# Addressing a charged, histidine-rich surface with a two-helix minibinder

## The chemical problem

The target is an HNH endonuclease signature motif containing protein from Burkholderiaceae; HNH motifs are best known from enzymes that cut nucleic acids. The site poses a problem of mixed chemistry. Arginines, acids and histidines crowd together, and only small nonpolar patches lie between them. A binder must therefore pair charges correctly while still burying some greasy surface. All structures and outcomes below were computed by a model that judges predicted interfaces; none was measured.

Target sequence: MSVEVRQEQPAFRKAVFEAYGRRCAVSGCDIPEVLEAAHLRGRNWRSGHNAATDGILLRRDLHTLYDRELLELSDGFARFSPRVAHHYAHLEGVSTR

Starting minibinder sequence: MKFDYDFSFYNREFESDLEYLEESRELLKYLIKENGGKMSKRDLKDFKFLVDLLKDEIKEKEQ

The binder presented an N-terminal loop and two helices. In the starting model, its Asp46 paired with target Arg59, its Phe49 lay against target Val84, His87 and Tyr88, and its Leu27 and Leu31 approached target Val34.

## The second helix and its nonpolar face

The first round placed methionine in place of Asp17, tyrosine in place of Phe49 and tyrosine in place of Leu50. Asp17 sat loosely near target Arg68, Phe49 packed against Val84, His87 and Tyr88, and Leu50 covered Arg60, Asp61 and Thr64. The result was a large predicted loss, and the parent sequence stood. The model gave no reliable placement for the new side chains, so their contacts cannot be read; added bulk and polarity on a nonpolar face may have contributed.

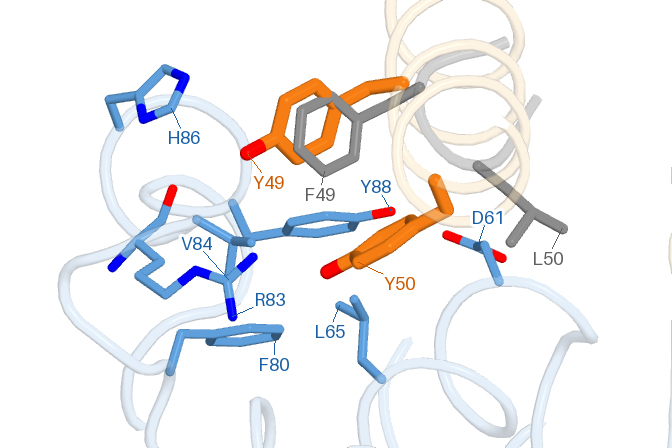
Tyrosine in place of Phe49 and Leu50, laid onto the earlier pose near target Leu65, Val84 and Tyr88 (old side chains gray, new orange, target blue). Only one of the repeated predictions is pictured each time, with dashes for its possible hydrogen bonds; a bond that most other predictions lack is treated as absent in the text.

The next round combined serine in place of Phe7, which had packed on target Glu33, with methionine in place of Phe49 and phenylalanine in place of Leu50. A predicted loss followed, and none of the three was kept. Ser7 lost its contact, Met49 still reached His87 and Tyr88 but not Val84, and Phe50 kept its predecessor's neighbors. Replacing an aromatic ring at 49 may have weakened the packing, although the mutations were not separated.

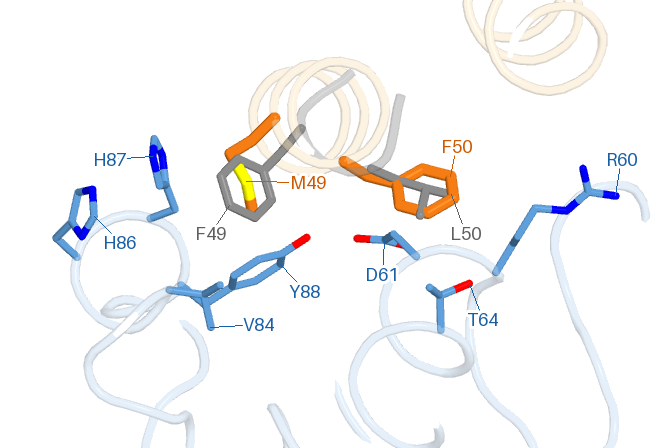
Phenylalanine in place of Leu50 and methionine in place of Phe49, near target Arg60, Asp61, His87 and Tyr88.

Three polar positions changed next: glutamine in place of Tyr20, glutamine in place of Lys38 and tyrosine in place of Asp43. Tyr20 had packed on target Arg60 and hydrogen-bonded to Thr64, Lys38 had only brushed Ile31, and Asp43 had formed a salt bridge with Arg59. The model saw essentially no change, and the parent was retained. Tyr43 now packed on Cys29, Ile31 and Arg59, aromatic contact that may have offset the lost charge pair.

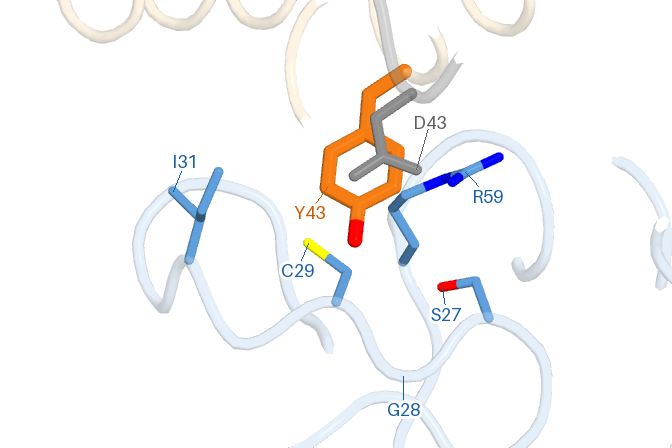
Tyrosine in place of Asp43, near target Cys29, Ile31 and Arg59.

## The N-terminal loop

Attention moved to the loop, with proline in place of Phe9 and glutamic acid in place of Tyr10. Both aromatic residues had made only slight contact, near target Pro10 and Arg13. This pair brought a large predicted gain, and both mutations entered the parent sequence. Pro9 packed on Asp67, while Glu10 lay loosely near a stretch from Leu40 to Arg46. The whole pose shifted, and binder Tyr20 now hydrogen-bonded to Asp67. Removing two bulky, poorly used rings may have let the binder settle differently.

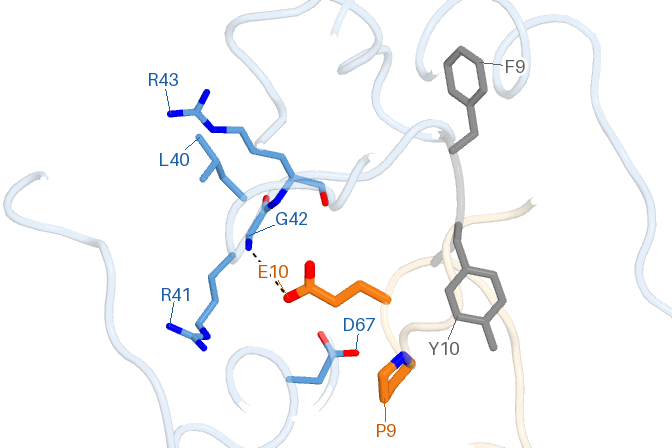
Glutamic acid in place of Tyr10 and proline in place of Phe9, with the old binder laid onto the new pose, near target Arg41, Arg43 and Asp67.

On this new parent, aspartic acid replaced Glu10 and glutamic acid replaced Asp43, the latter still paired with target Arg59. Predicted binding was unchanged, so neither was adopted. The backbone of Asp10 hydrogen-bonded to Trp45, and Glu43 packed on Arg59. Both swaps preserved negative charge, which probably explains the tolerance.

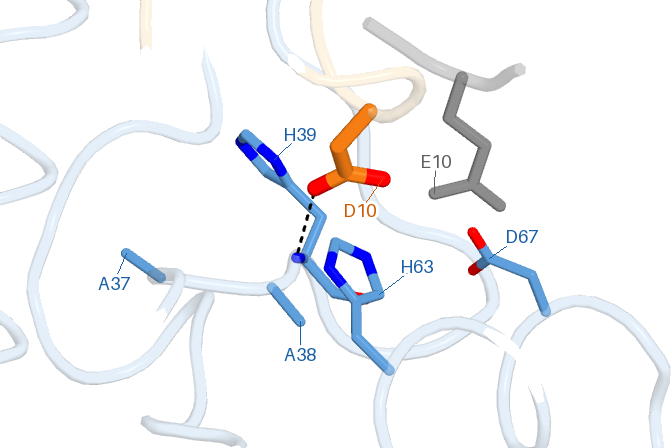
Aspartic acid in place of Glu10, with the old binder laid onto the new pose, near target Ala37, His39, His63 and Asp67.

Another round joined tyrosine in place of Asp6, lysine in place of Asp43 and asparagine in place of Glu60. Asp6 lay loosely near target His39 and His63, Asp43 held its Arg59 salt bridge, and Glu60 touched nothing. The model returned a large predicted loss, leaving the parent as before. Lys43 packed on Ile31, but neither other newcomer found a steady contact. A positive charge brought near Arg59 is a plausible culprit, though not an isolated one.

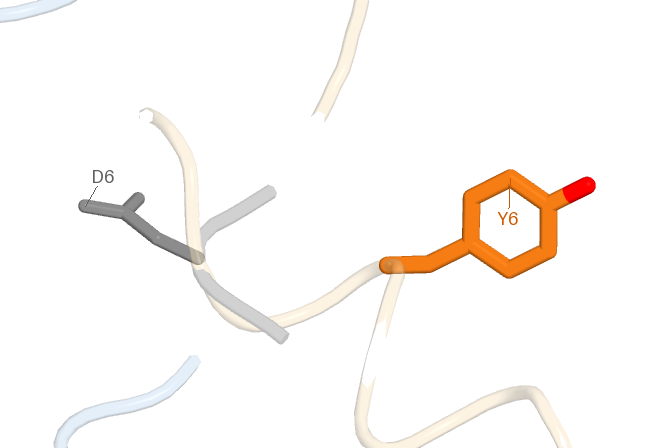
Tyrosine in place of Asp6, with the old binder laid onto the new pose and no target residue close enough to be drawn.

The loop was then altered at three points: threonine in place of Ser8, valine in place of Pro9 and proline in place of Arg12. Ser8 hovered near target His63 and Asp67, Pro9 packed on Asp67, and Arg12 had no steady contact in this parent. Again there was no predicted change, and the parent was kept. None of the replacements held the target firmly. The nonpolar contact of Pro9 with a charged residue may have contributed little.

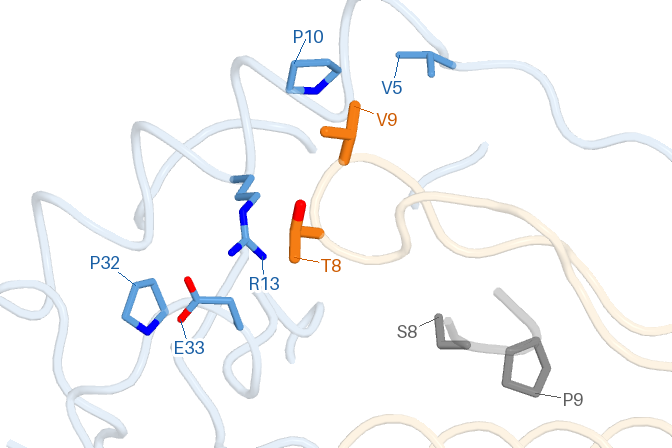
Threonine in place of Ser8 and valine in place of Pro9, with the old binder laid onto the new pose, near target Val5, Arg13 and Glu33.

## The first helix above the central arginines

On the first helix, phenylalanine took the place of both Leu27 and Leu31. Leu27 packed on target Arg60, and Leu31 on Val34 and Arg60. This was a large predicted loss, and both leucines stayed. The new rings touched the same residues, yet the pose shifted and binder Leu28 came away from Asp61. Two larger side chains may simply have been too bulky for the space.

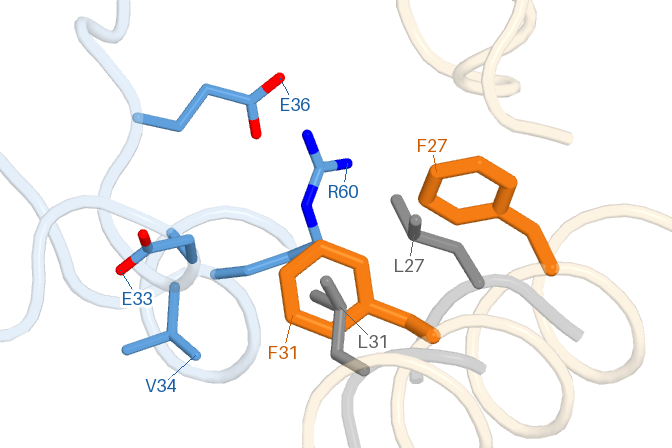
Phenylalanine in place of Leu31 and Leu27, near target Glu33, Val34, Glu36 and Arg60.

A wider set followed: tryptophan in place of Asp6, asparagine in place of Glu10 and valine in place of Phe47. The first two positions made only loose contacts, whereas Phe47 packed on target Val34, Arg59, Arg60 and Asp61. The prediction stayed level, and the parent was not altered. Asn10's side chain hydrogen-bonded to the backbone of Ala37 and to His63, while Val47 kept only Asp61. The new polar contacts may have compensated for the lost packing.

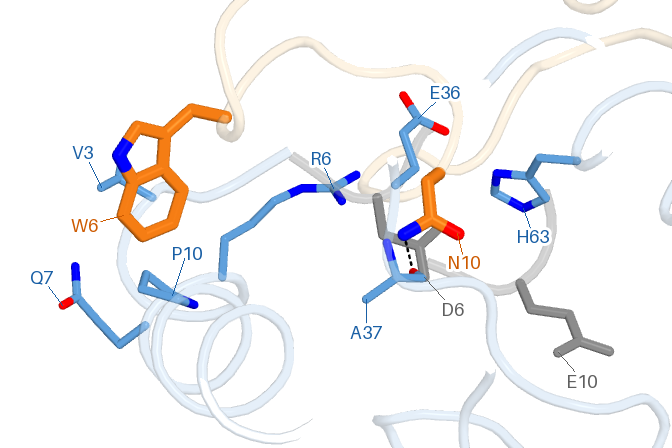
Asparagine in place of Glu10 and tryptophan in place of Asp6, with the old binder laid onto the new pose, near target Val3, Glu36, Ala37 and His63.

Next came tyrosine in place of Leu21, arginine in place of Leu28 and glutamic acid in place of Asp46. Leu21 packed on target Arg68, Leu28 on Arg60 and Asp61, and Asp46 joined a salt bridge to Arg59 with hydrogen bonds to His87 and His90. The combination produced a large predicted loss and was dropped. Tyr21 and Arg28 made no steady contact; Glu46 kept the salt bridge but not the His87 hydrogen bond. Losing two nonpolar contacts on the first helix may have mattered most.

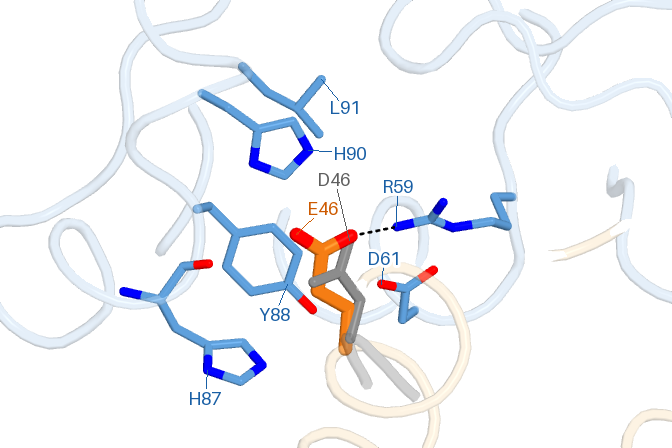
Glutamic acid in place of Asp46, near target Arg59, Asp61, His87, Tyr88 and His90.

## The acidic margin

Proline in place of Asn11 was paired with glutamic acid in place of Lys38. Asn11 hydrogen-bonded to target His39 and packed on Trp45; Lys38 packed on Ile31 and formed a salt bridge with Glu33. A large predicted loss resulted, and the parent persisted. Pro11 packed on Glu36, and Glu38 retained only Ile31. A negative side chain beside Glu33 would be expected to repel it, though Pro11 cannot be excluded as a cause.

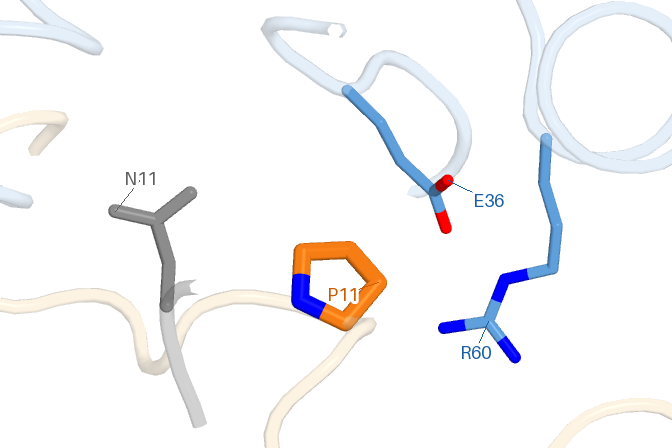
Proline in place of Asn11, with the old binder laid onto the new pose, near target Glu36 and Arg60.

The same two positions were revisited with lysine in place of Asn11 and methionine in place of Lys38, alongside glutamine in place of Leu53, which sat loosely near target Leu70, Arg83 and Val84. Here the model registered no change, and nothing was carried forward. Lys11 packed on Asp67, to which its backbone also hydrogen-bonded; Met38 kept Ile31, and Gln53 hydrogen-bonded to Arg68. Lysine's positive charge suits Asp67, which may have offset the contacts lost.

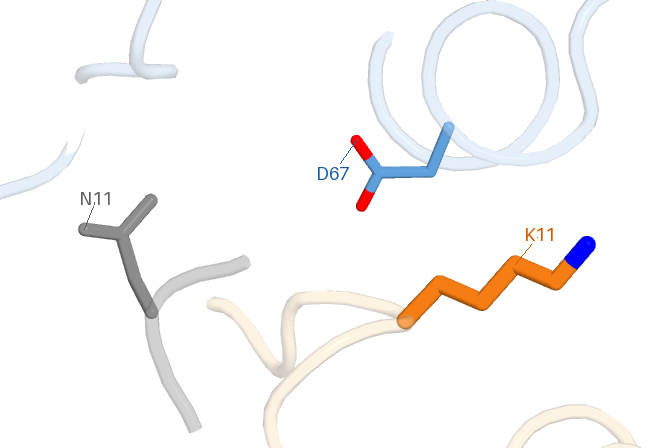
Lysine in place of Asn11, with the old binder laid onto the new pose, near target Asp67.

## The core between the helices

Methionine in place of Leu28 and tryptophan in place of Phe47 were tested together. Leu28 packed on target Arg60 and Asp61; Phe47 spanned those two as well as Val34 and Arg59. The pair suffered a large predicted loss, so the parent kept both residues. Met28 made no steady contact, and Trp47 held only Val34 and Arg60. Tryptophan's extra size may have disturbed the packing.

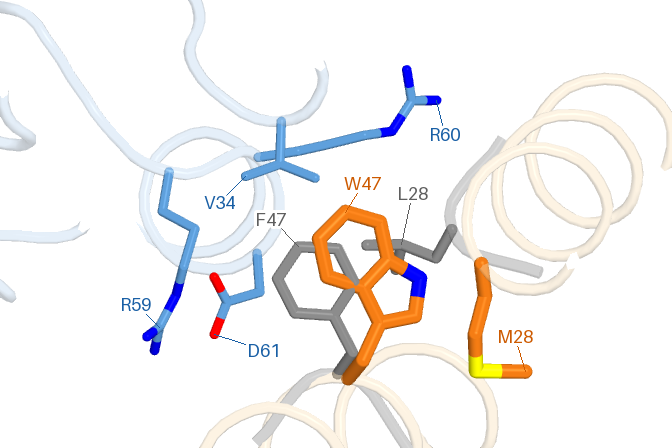
Tryptophan in place of Phe47 and methionine in place of Leu28, near target Val34, Arg59, Arg60 and Asp61.

Glutamine in place of Arg12, tryptophan in place of Lys45 and aspartic acid in place of Leu50 formed the following set. Arg12 was free of the target, Lys45 packed on His87, and Leu50 covered Asp61, Thr64 and Leu65. Once more there was a large predicted loss, and the set was abandoned. The new side chains could not be placed reliably. An acid at 50, near Asp61, would be expected to be unfavorable.

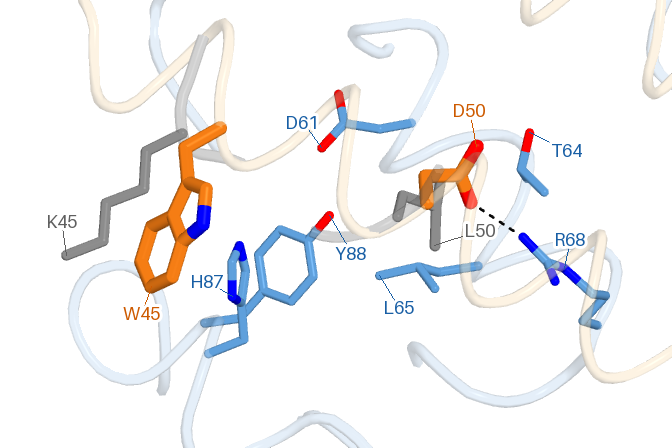
Aspartic acid in place of Leu50 and tryptophan in place of Lys45, near target Asp61, Leu65, His87 and Tyr88.

## The arginine rim

At the far end, glutamine replaced both Glu19, which lacked target contact, and Glu57, which formed salt bridges with target Arg68 and Arg83. Predicted binding held steady, and the parent was left alone. Gln57 stayed only loosely near its former partners, so those salt bridges may have added little overall.

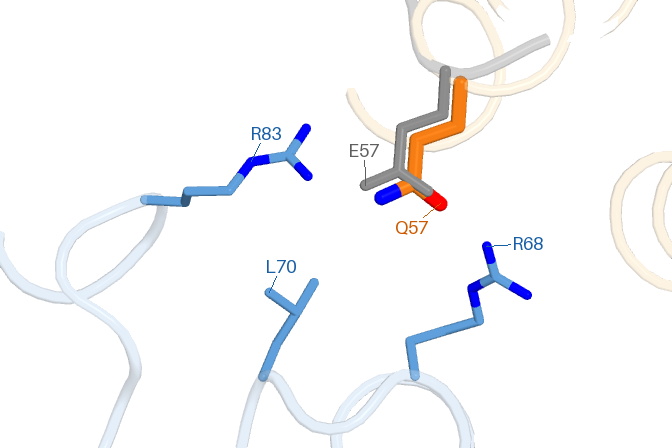
Glutamine in place of Glu57, near target Arg68, Leu70 and Arg83.

Phenylalanine in place of Tyr5, methionine in place of Tyr20 and methionine in place of Glu60 came next. Tyr5 lay loosely near target Glu36, Tyr20 hydrogen-bonded to Asp67, and Glu60 was unengaged. The outcome was neutral, and none was adopted. No replacement made steady contact, which suggests that the Tyr20 hydrogen bond was dispensable.

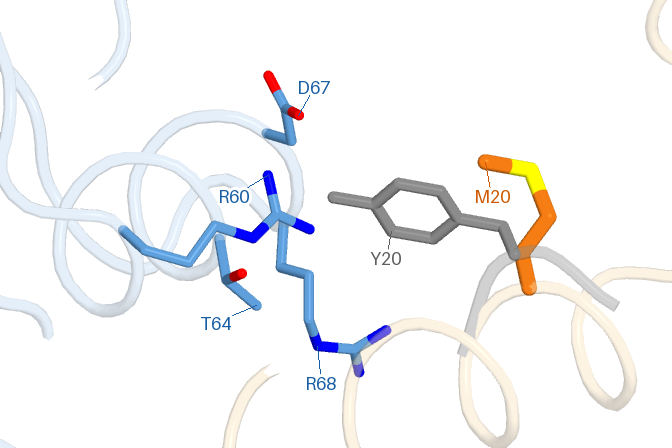
Methionine in place of Tyr20, near target Arg60, Thr64, Asp67 and Arg68.

Glutamine in place of Tyr5 then accompanied aspartic acid in place of Glu57, with its two arginine partners. This gave a large predicted loss, and the parent remained. Asp57 kept Arg68 but not Arg83, while the pose shifted and Leu21 left Arg68. The contacts do not explain the size of the loss, since neutral glutamine had been tolerated at 57.

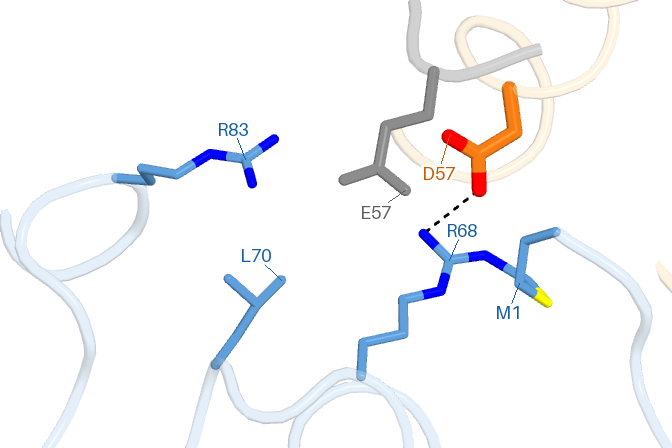
Aspartic acid in place of Glu57, near target Met1, Arg68, Leu70 and Arg83.

One round spanned both helices: serine in place of Leu31, glutamine in place of Arg42 and phenylalanine in place of Leu53. Leu31 packed on target Val34 and Arg60, Arg42 packed on His90, and Leu53 sat loosely near Leu70, Arg83 and Val84. It yielded a predicted gain, and all three mutations joined the parent sequence. Ser31 hydrogen-bonded to Arg60, Gln42 added a hydrogen bond to His90, and Phe53 packed on Leu70 and Val84. Phe53's larger nonpolar surface may have helped, but the three contributions were not separated.

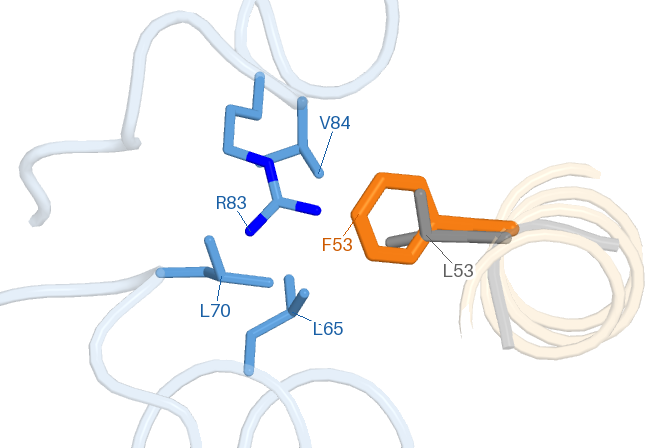
Phenylalanine in place of Leu53, near target Leu65, Leu70, Arg83 and Val84.

## The resulting interface

This last parent was the best design overall, a large predicted gain over the start. It carried Pro9, Glu10, Ser31, Gln42 and Phe53.

Final minibinder sequence: MKFDYDFSPENREFESDLEYLEESRELLKYSIKENGGKMSKQDLKDFKFLVDFLKDEIKEKEQ

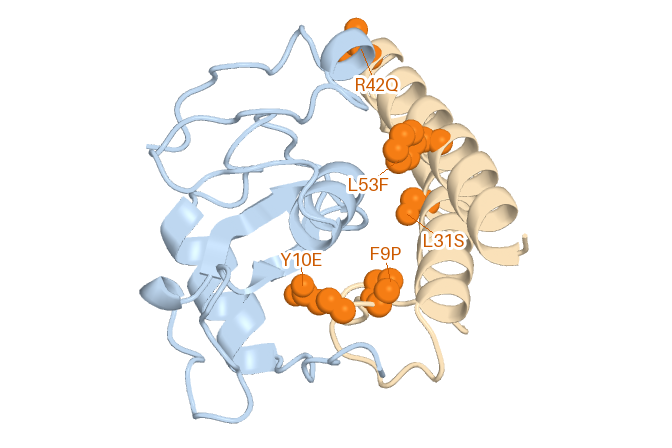
The whole final complex, with the target pale blue, the binder pale orange and the side chains that differ from the start shown as orange spheres.

## What this target wants from a binder

The predictions favor a nonpolar second-helix face. Phe49 meets target Val84, His86, His87 and Tyr88, Leu50 meets Leu65, and Phe53 covers Leu70 and Val84. Every substitution tried at 49 or 50 belonged to a losing set, so both are best left alone, though neither was tested singly. Position 47 tolerated valine, while tryptophan there is suspect.

Around target Arg59, the predictions favor acids at 43 and 46. Tyrosine was tolerated at 43 in the starting background, but lysine is best avoided. Near Glu33, position 38 accepted lysine, glutamine or methionine; glutamic acid is the doubtful choice.

On the first helix, leucine is the safer choice at 21, 27 and 28, with serine at 31 and no phenylalanine pair at 27 and 31. In the loop, small or polar residues at 9 and 10 served better than the original aromatic pair, and at 10 glutamic acid, aspartic acid and asparagine were equivalent. Polar contacts at the rim, such as those of Tyr20 and Glu57, appear less critical, although the loss seen with Asp57 remains unexplained. In short, the predictions favor matched charges around a compact nonpolar core, without excess bulk or like charges facing each other.